The target was the transglycosylase-like protein with SLT domain from Streptomyces.

Target sequence: MSFTTKIRRKTVIRSATALAAGVLVAGGLAVQASAGETDGKDNRANAEILDTKCAVPGDYDPAIINTVHDVATQRGVNDKVMLAAFEAGWVESHMNNLNCGDRDSLGVFQQRPSAGWGTPEQILDPVYATNAFLDQAIPNDANDPSMTAGQLAQSVQRSAFPDRYDESEGKAREMIDAAANG

Starting minibinder sequence: MRPPYEVLYPFMTPAHRRRLRELDRAYLAWMRRYGGSDSPDPDARERSHRRIEAETDAVFAPVWARYRAAA

Here is the predicted structure of the unmutated complex.
Amino acid sequence: MSFTTKIRRKTVIRSATALAAGVLVAGGLAVQASAGETDGKDNRANAEILDTKCAVPGDYDPAIINTVHDVATQRGVNDKVMLAAFEAGWVESHMNNLNCGDRDSLGVFQQRPSAGWGTPEQILDPVYATNAFLDQAIPNDANDPSMTAGQLAQSVQRSAFPDRYDESEGKAREMIDAAANG
Amino acid sequence: MRPPYEVLYPFMTPAHRRRLRELDRAYLAWMRRYGGSDSPDPDARERSHRRIEAETDAVFAPVWARYRAAA
Repeated sequence: MSFTTKIRRKTVIRSATALAAGVLVAGGLAVQASAGETDGKDNRANAEILDTKCAVPGDYDPAIINTVHDVATQRGVNDKVMLAAFEAGWVESHMNNLNCGDRDSLGVFQQRPSAGWGTPEQILDPVYATNAFLDQAIPNDANDPSMTAGQLAQSVQRSAFPDRYDESEGKAREMIDAAANG
Repeated sequence: MRPPYEVLYPFMTPAHRRRLRELDRAYLAWMRRYGGSDSPDPDARERSHRRIEAETDAVFAPVWARYRAAA
């Protein structure tokens, strides 16, 4: 499956400039909230599905995706591990550093102190949380390179919803592109 | 099941580590049974997942207590 095409999307253009200009449209219709989703099905983060009192923003936090991207880049991860990190962060929290979630889950990756991820303060540091994810994802990828990015994310997150990570690939790639250009 | 976080390792007994390995195997069996798009019986999937997580919490609870007492 891994015959990666070198076809860059037609995104020779700097998309950030175009998005900012979208607000210039007098019609006020330029911003459709659903721009990032490829599928209109259940877009709620796991945090909100599993804890209905945990309100999760509908879209990512730019500072968080920049942090996740920077940490992963510094670790020298391959494209699959980068994609896995973004699928995990999107599915768990919409890439928001949440102070709520199912039971004692916290942060971008909804890591649980009681499951051994770290102290609440550590988990709420996105740099720590991303490294904690990558500390598992990197060797898991090496041990079974045949996993998809979403299967890799599931192997780390061990969530009740194994299929959601691969299903979020489109949104994850959008955020990776945004973080790389930001 | 992932390995215990580094700061907790000194507070884990061999029995705790053995139990976590058993729970890891239970999780892998859970994935084989329920990890596909057409997973059967979503209520059983959730109950079994919850049980594995509850047993994992039970292993970590005394480990965290020892860690906090030493901090």

All structures and effects were computed, and none was measured in an experiment.

Trial 1 made the binder mutations Asp24Gln and Gly36Asn. Asp24, in helix 2, formed a salt bridge with target Arg158, while the loop residue Gly36 had no lasting contact. Predicted binding was greatly reduced, and the variant could not be placed reliably on the target. Losing the charge pair was a plausible cause, though replacing a flexible glycine may also have mattered.

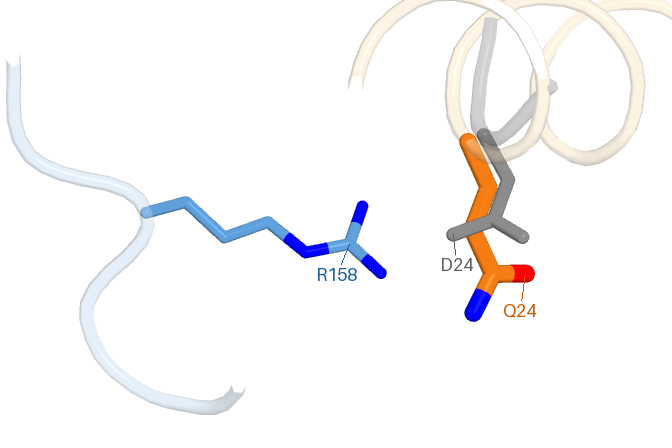
Asp24Gln beside target Arg158, with the old side chain in gray, the new one in orange and the target in blue. Dashes in these pictures mark polar contacts in a single prediction; the description keeps to bonds found in a majority of the models.

Trial 2 tested Arg45Lys in helix 3, where the arginine grazed target Ala160 and Phe161. The predicted effect was negative. No dependable binding mode emerged, which such light contacts did not readily explain, especially with the charge preserved.

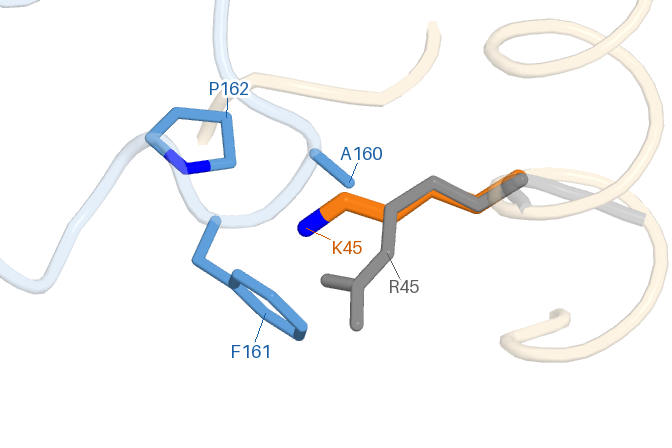
Arg45Lys with target Ala160, Phe161 and Pro162.

Trial 3 combined Phe60Leu and Trp64Leu in helix 3. Phe60 rested on target Ala115 and Gly116, and Trp64 lay against target Pro113, Ser114 and Gly118, hydrogen-bonding to the Pro113 backbone. Predicted binding was reduced, and the binder's placement became uncertain. Leucine offers less surface and no side-chain hydrogen bond donor, which may have mattered at position 64.

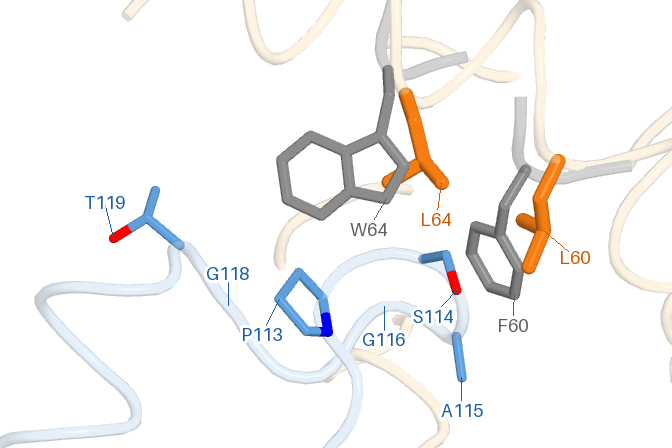
Phe60Leu and Trp64Leu near target Pro113, Ser114, Ala115 and Gly116.

Trial 4 introduced Pro4Gln in helix 1, where the proline made no consistent contact. The predicted effect was positive, and the mutation was carried forward. In a shifted pose, Gln4 lay against target Gly116 and Trp117 and hydrogen-bonded to target Gln136. Binder Arg2 also gained hydrogen bonds to target Gln136 and the Val156 backbone. An amide can both donate and accept hydrogen bonds, and it probably helped anchor this end of the binder.

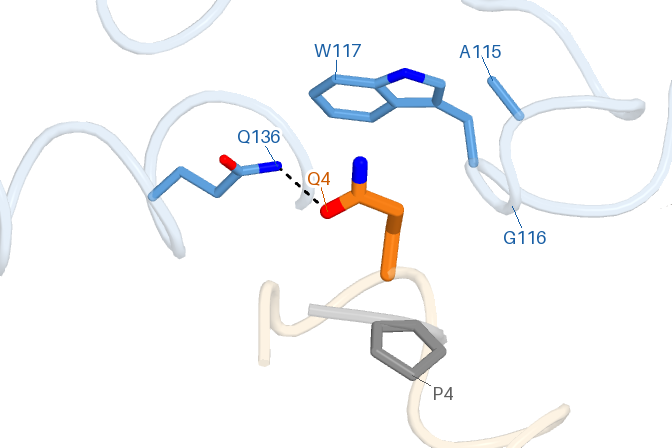
Pro4Gln with target Gly116, Trp117 and Gln136.

Trial 5 brought together Gln4Met, Tyr27Ala and Glu53Asn. Gln4 held the contacts just described, Tyr27 in helix 2 hydrogen-bonded to target Gln154 and leaned on Arg158, and Glu53 in helix 3 paired with target Arg103. Against the best design so far, the predicted effect was strongly negative, with no well-defined complex. Three polar interactions were disturbed at once, so no single mutation could be blamed.

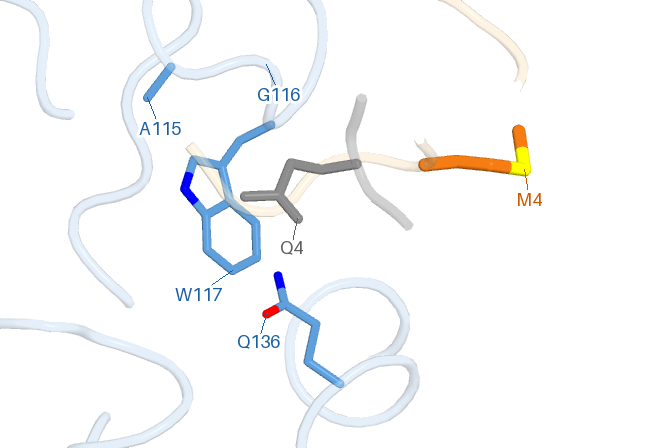
Gln4Met with target Gly116, Trp117 and Gln136.

Trial 6 paired Met31Trp with Arg45Gln. Met31, in helix 2, touched target Gln154 and Pro162, and Arg45 still brushed target Ala160 and Phe161. Predicted binding was greatly improved, and both mutations were kept. Trp31 retained methionine's partners and added target Phe3, Ile7, Gln151 and Ser155. Gln45 hydrogen-bonded to the backbone of target Ala160, and the backbone of binder Gly36 bonded to target Asp163. The broad indole ring, the new hydrogen bonds or both could account for the gain.

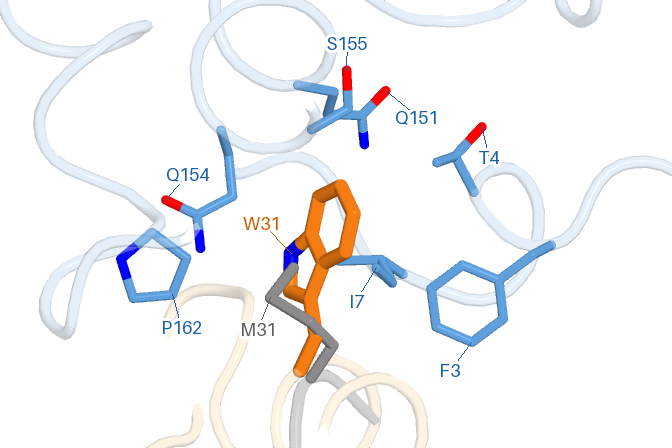
Met31Trp among target Phe3, Ile7, Gln151, Gln154, Ser155 and Pro162.

Trial 7 comprised Pro3Lys, Phe60Leu and Arg68Glu. Pro3, in helix 1, sat against target Gln136, while Phe60 and Arg68 in helix 3 had no stable contact at this stage. Predicted binding was improved, and all three joined the best design so far. Lys3 reached target Asp135 as well as Gln136, Leu60 skimmed target Ser114 and Ala115, and Glu68 remained without a partner. A positive charge near Asp135 may have helped, but it was not tested separately.

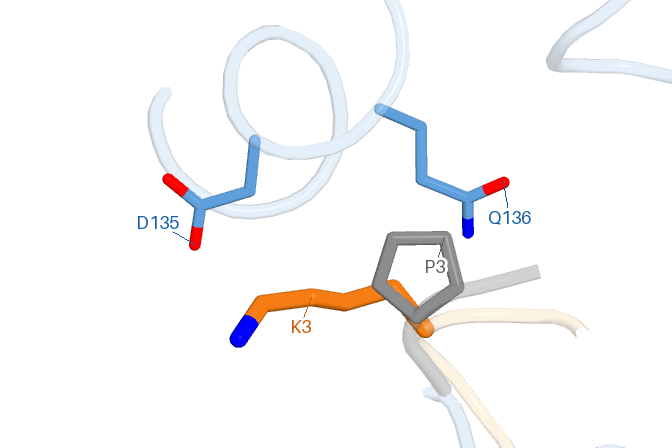
Pro3Lys beside target Asp135 and Gln136.

Trial 8 applied Gln4Leu, Tyr27Trp and Arg32Leu. Gln4 now hydrogen-bonded to target Gln136 and the Ala115 backbone, Tyr27 bonded to target Gln154, and Arg32 in helix 2 rested on target Phe3. The predicted effect was strongly negative. No reliable pose was found, perhaps because leucine cannot make the amide's hydrogen bonds and tryptophan lacks tyrosine's hydroxyl.

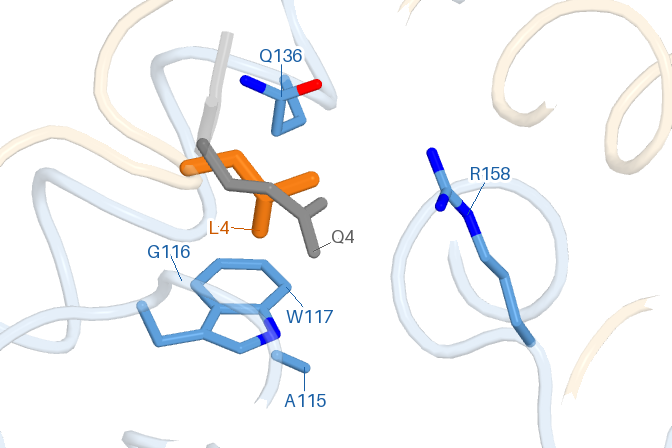
Gln4Leu with target Ala115, Trp117 and Gln136.

Trial 9 made the single loop mutation Ser37Gln, where the serine lightly touched target Lys10 and Asp163. Predicted binding was sharply reduced. Gln37 only grazed Asp163, the binder shifted, and its Gln4 and His49 lost hydrogen bonds to the target backbone at Ala115 and Ala160, respectively. The local contacts explained little, though the loop may need a small residue to hold its shape.

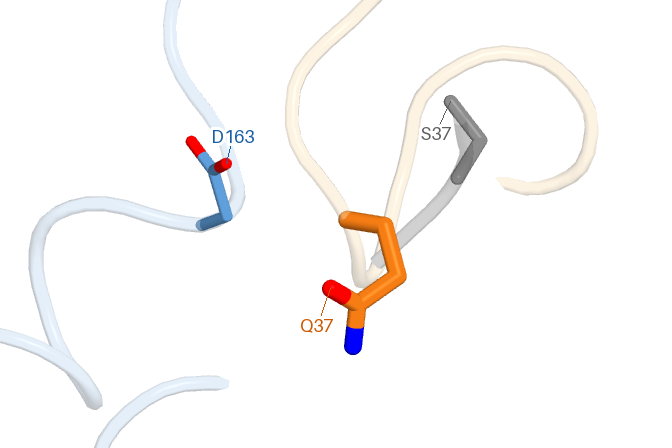
Ser37Gln beside target Asp163.

Trial 10 joined Asp38Ala to Glu53Gln. The loop residue Asp38 had no regular partner, whereas Glu53 formed a salt bridge with target Arg103. A large negative effect was predicted, and the complex was poorly defined. Neutralizing Glu53 seemed the likelier cause, although this pair alone could not establish that.

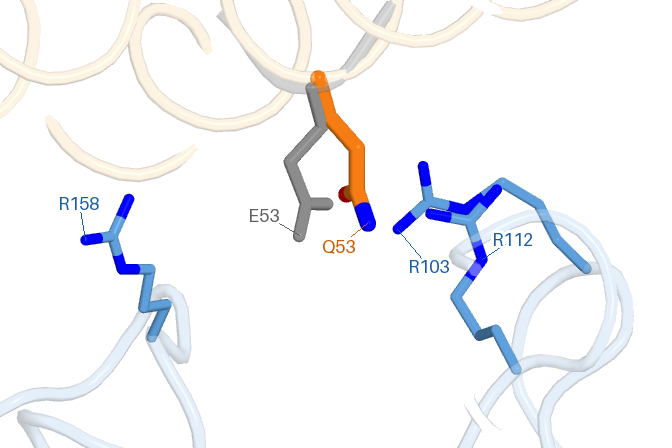
Glu53Gln with target Arg103, Arg112 and Arg158.

Trial 11 tested Trp31Met with His49Arg. Trp31 covered target Phe3, Gln151, Gln154, Ser155 and Pro162, and His49 in helix 3 hydrogen-bonded to the target backbone at Arg158, Ser159 and Ala160. Predicted binding was greatly reduced. In an altered pose, Met31 reached only Gln154 and Ser155, and Arg49 kept only the Arg158 bond of that set. Both the lost aromatic surface and the poorer backbone pairing may have contributed.

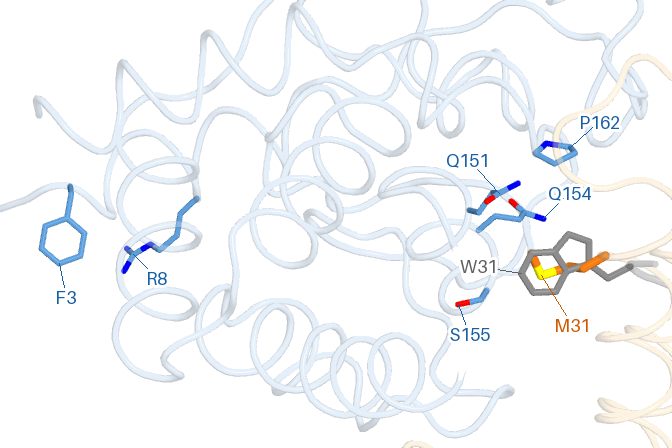
Trp31Met among target Phe3, Gln151, Gln154, Ser155 and Pro162.

Trial 12 combined Gln4Val, Asp24Tyr and Asp43Tyr. Gln4 engaged target Ala115, Trp117 and Gln136, Asp24 paired with target Arg158, and Asp43 in helix 3 had no persistent contact. The predicted effect was strongly negative, leaving no trustworthy pose. Valine lacks the amide and tyrosine lacks the negative charge, so two anchoring points were probably lost together.

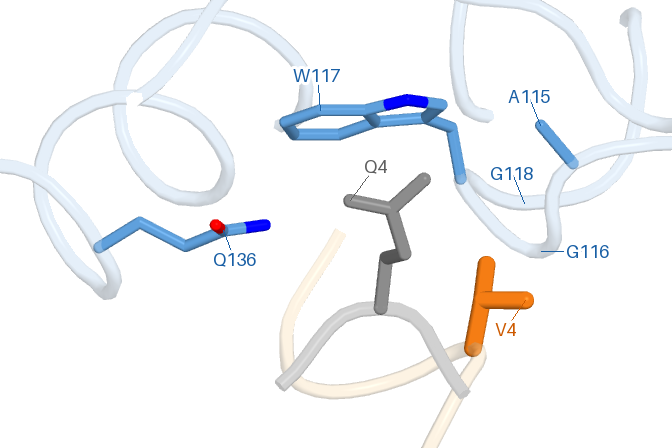
Gln4Val with target Ala115, Trp117 and Gln136.

Trial 13 made Gln4Asp alone, replacing the glutamine that spanned target Ala115, Trp117 and Gln136. Predicted binding was greatly reduced. Asp4 found no stable partner, the binder moved, and its Arg2 lost the hydrogen bonds to target Gln136 and Val156. Aspartate is shorter and its carboxylate cannot donate a hydrogen bond, suggesting that this site needed both glutamine's reach and its amide.

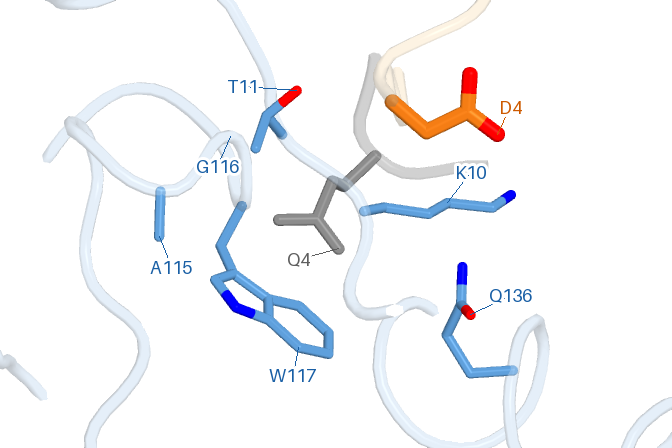
Gln4Asp with target Ala115, Gly116, Trp117 and Gln136.

Trial 14 coupled Trp31Leu with Leu60Trp. Trp31 occupied its broad patch around target Phe3, Gln154 and Pro162, while Leu60 just reached target Ser114 and Ala115. The predicted effect was strongly negative. The pose changed, Leu31 touched only Pro162, and Trp60 made no lasting contact. As with methionine, leucine seemed too small for the patch, although the second mutation may have shared the cost.

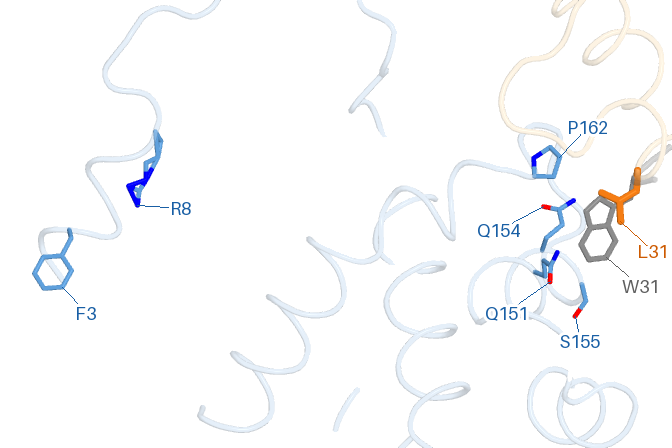
Trp31Leu among target Phe3, Gln151, Gln154, Ser155 and Pro162.

Trial 15 introduced Arg50Met and Glu53Gly in helix 3. Arg50 formed a salt bridge with target Asp102 but also lay near the like charge of target Arg103, the partner of binder Glu53. Predicted binding was reduced. Met50 had no consistent contact and Gly53 scarcely reached Arg103. Both salt bridges were gone, though relief of the repulsion between the arginines may have softened the loss.

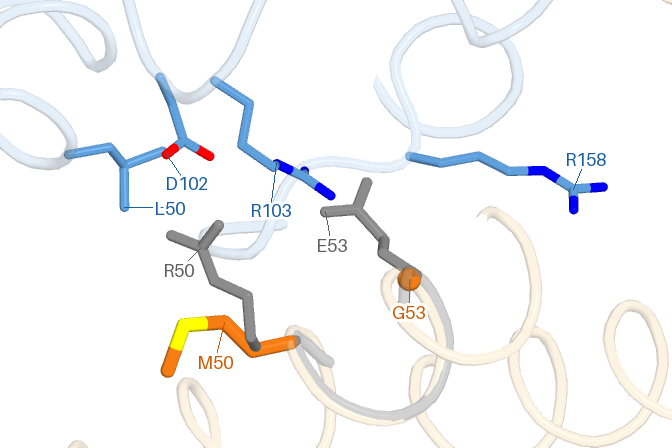
Arg50Met and Glu53Gly near target Asp102 and Arg103.

Trial 16 tested Arg50Trp by itself, replacing the same arginine beside target Asp102 and Arg103. Predicted binding was essentially unchanged, and the best design so far kept Arg50. Trp50 did not engage the target, which suggested that the arginine's attraction and repulsion had roughly cancelled.

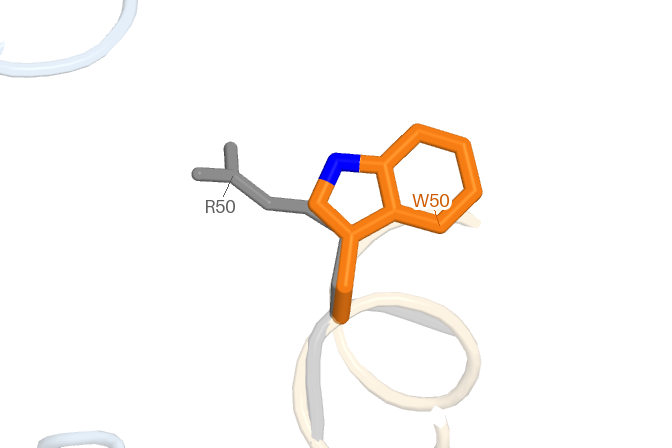
Arg50Trp, with no target residue near enough to be drawn.

Trial 17 made Asp57Asn in helix 3, where the aspartate formed salt bridges with target Arg103 and Arg112. The predicted effect was strongly negative, and the binder had no clear placement. Asparagine is nearly the same size but neutral, so the charge was probably what counted.

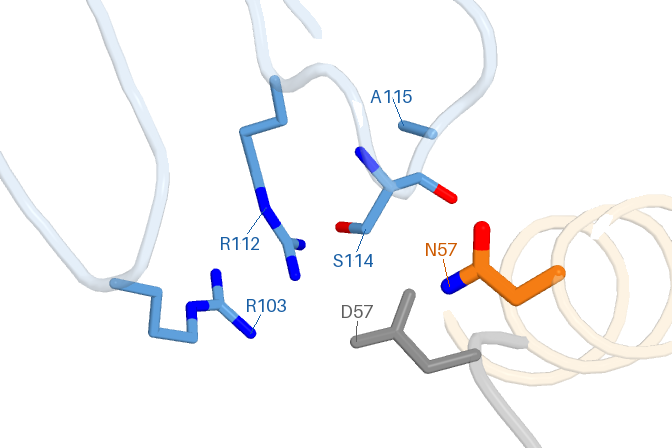
Asp57Asn with target Arg103, Arg112, Ser114 and Ala115.

Trial 18 isolated Glu53Gln, at the glutamate paired with target Arg103. Predicted binding was greatly reduced, with no convincing complex. This mutation was therefore enough to give a loss like that in trial 10, probably by removing the salt bridge. The milder loss with glycine in trial 15 may have reflected the simultaneous removal of binder Arg50.

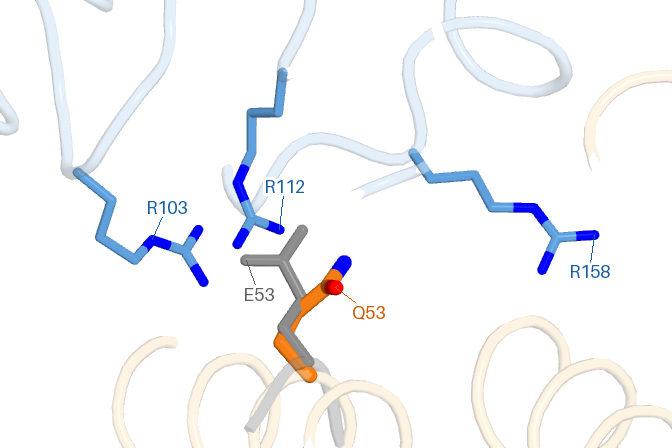
Glu53Gln beside target Arg103, Arg112 and Arg158.

The best design overall came from trial 7. It carried Pro3Lys, Pro4Gln, Met31Trp, Arg45Gln, Phe60Leu and Arg68Glu, and its predicted binding was greatly improved over the start, with a confidently modelled interface.

Final sequence: MRKQYEVLYPFMTPAHRRRLRELDRAYLAWWRRYGGSDSPDPDAQERSHRRIEAETDAVLAPVWARYEAAA

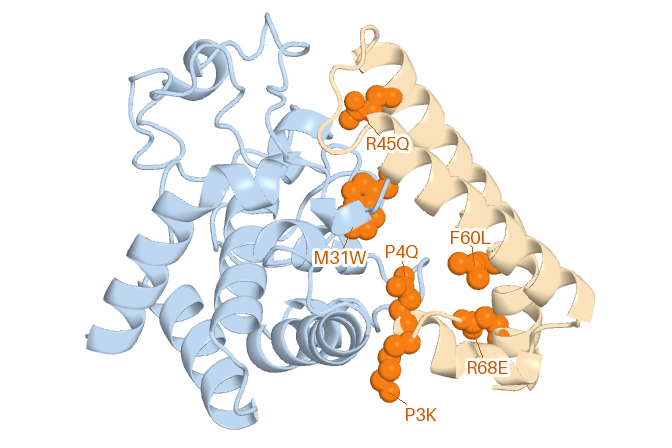
The final complex, with the target in pale blue, the binder in pale orange and the side chains that differ from the start as orange spheres.

For this target, the predictions favored acidic binder residues facing its arginines: Glu53 at Arg103, Asp57 at Arg103 and Arg112 and, on less direct evidence, Asp24 at Arg158. They also favored glutamine at binder position 4, to hydrogen-bond with target Ala115 and Gln136. Combined mutations pointed to a large aromatic at position 31, and to hydrogen-bonding side chains at binder Tyr27, Gln45, His49 and Trp64, the last three reaching the target's backbone. Position 50 appeared more tolerant. The changes to avoid were neutralizing the interface acids, giving up the amide at position 4, enlarging binder Ser37 to glutamine and, probably, shrinking the side chain at position 31.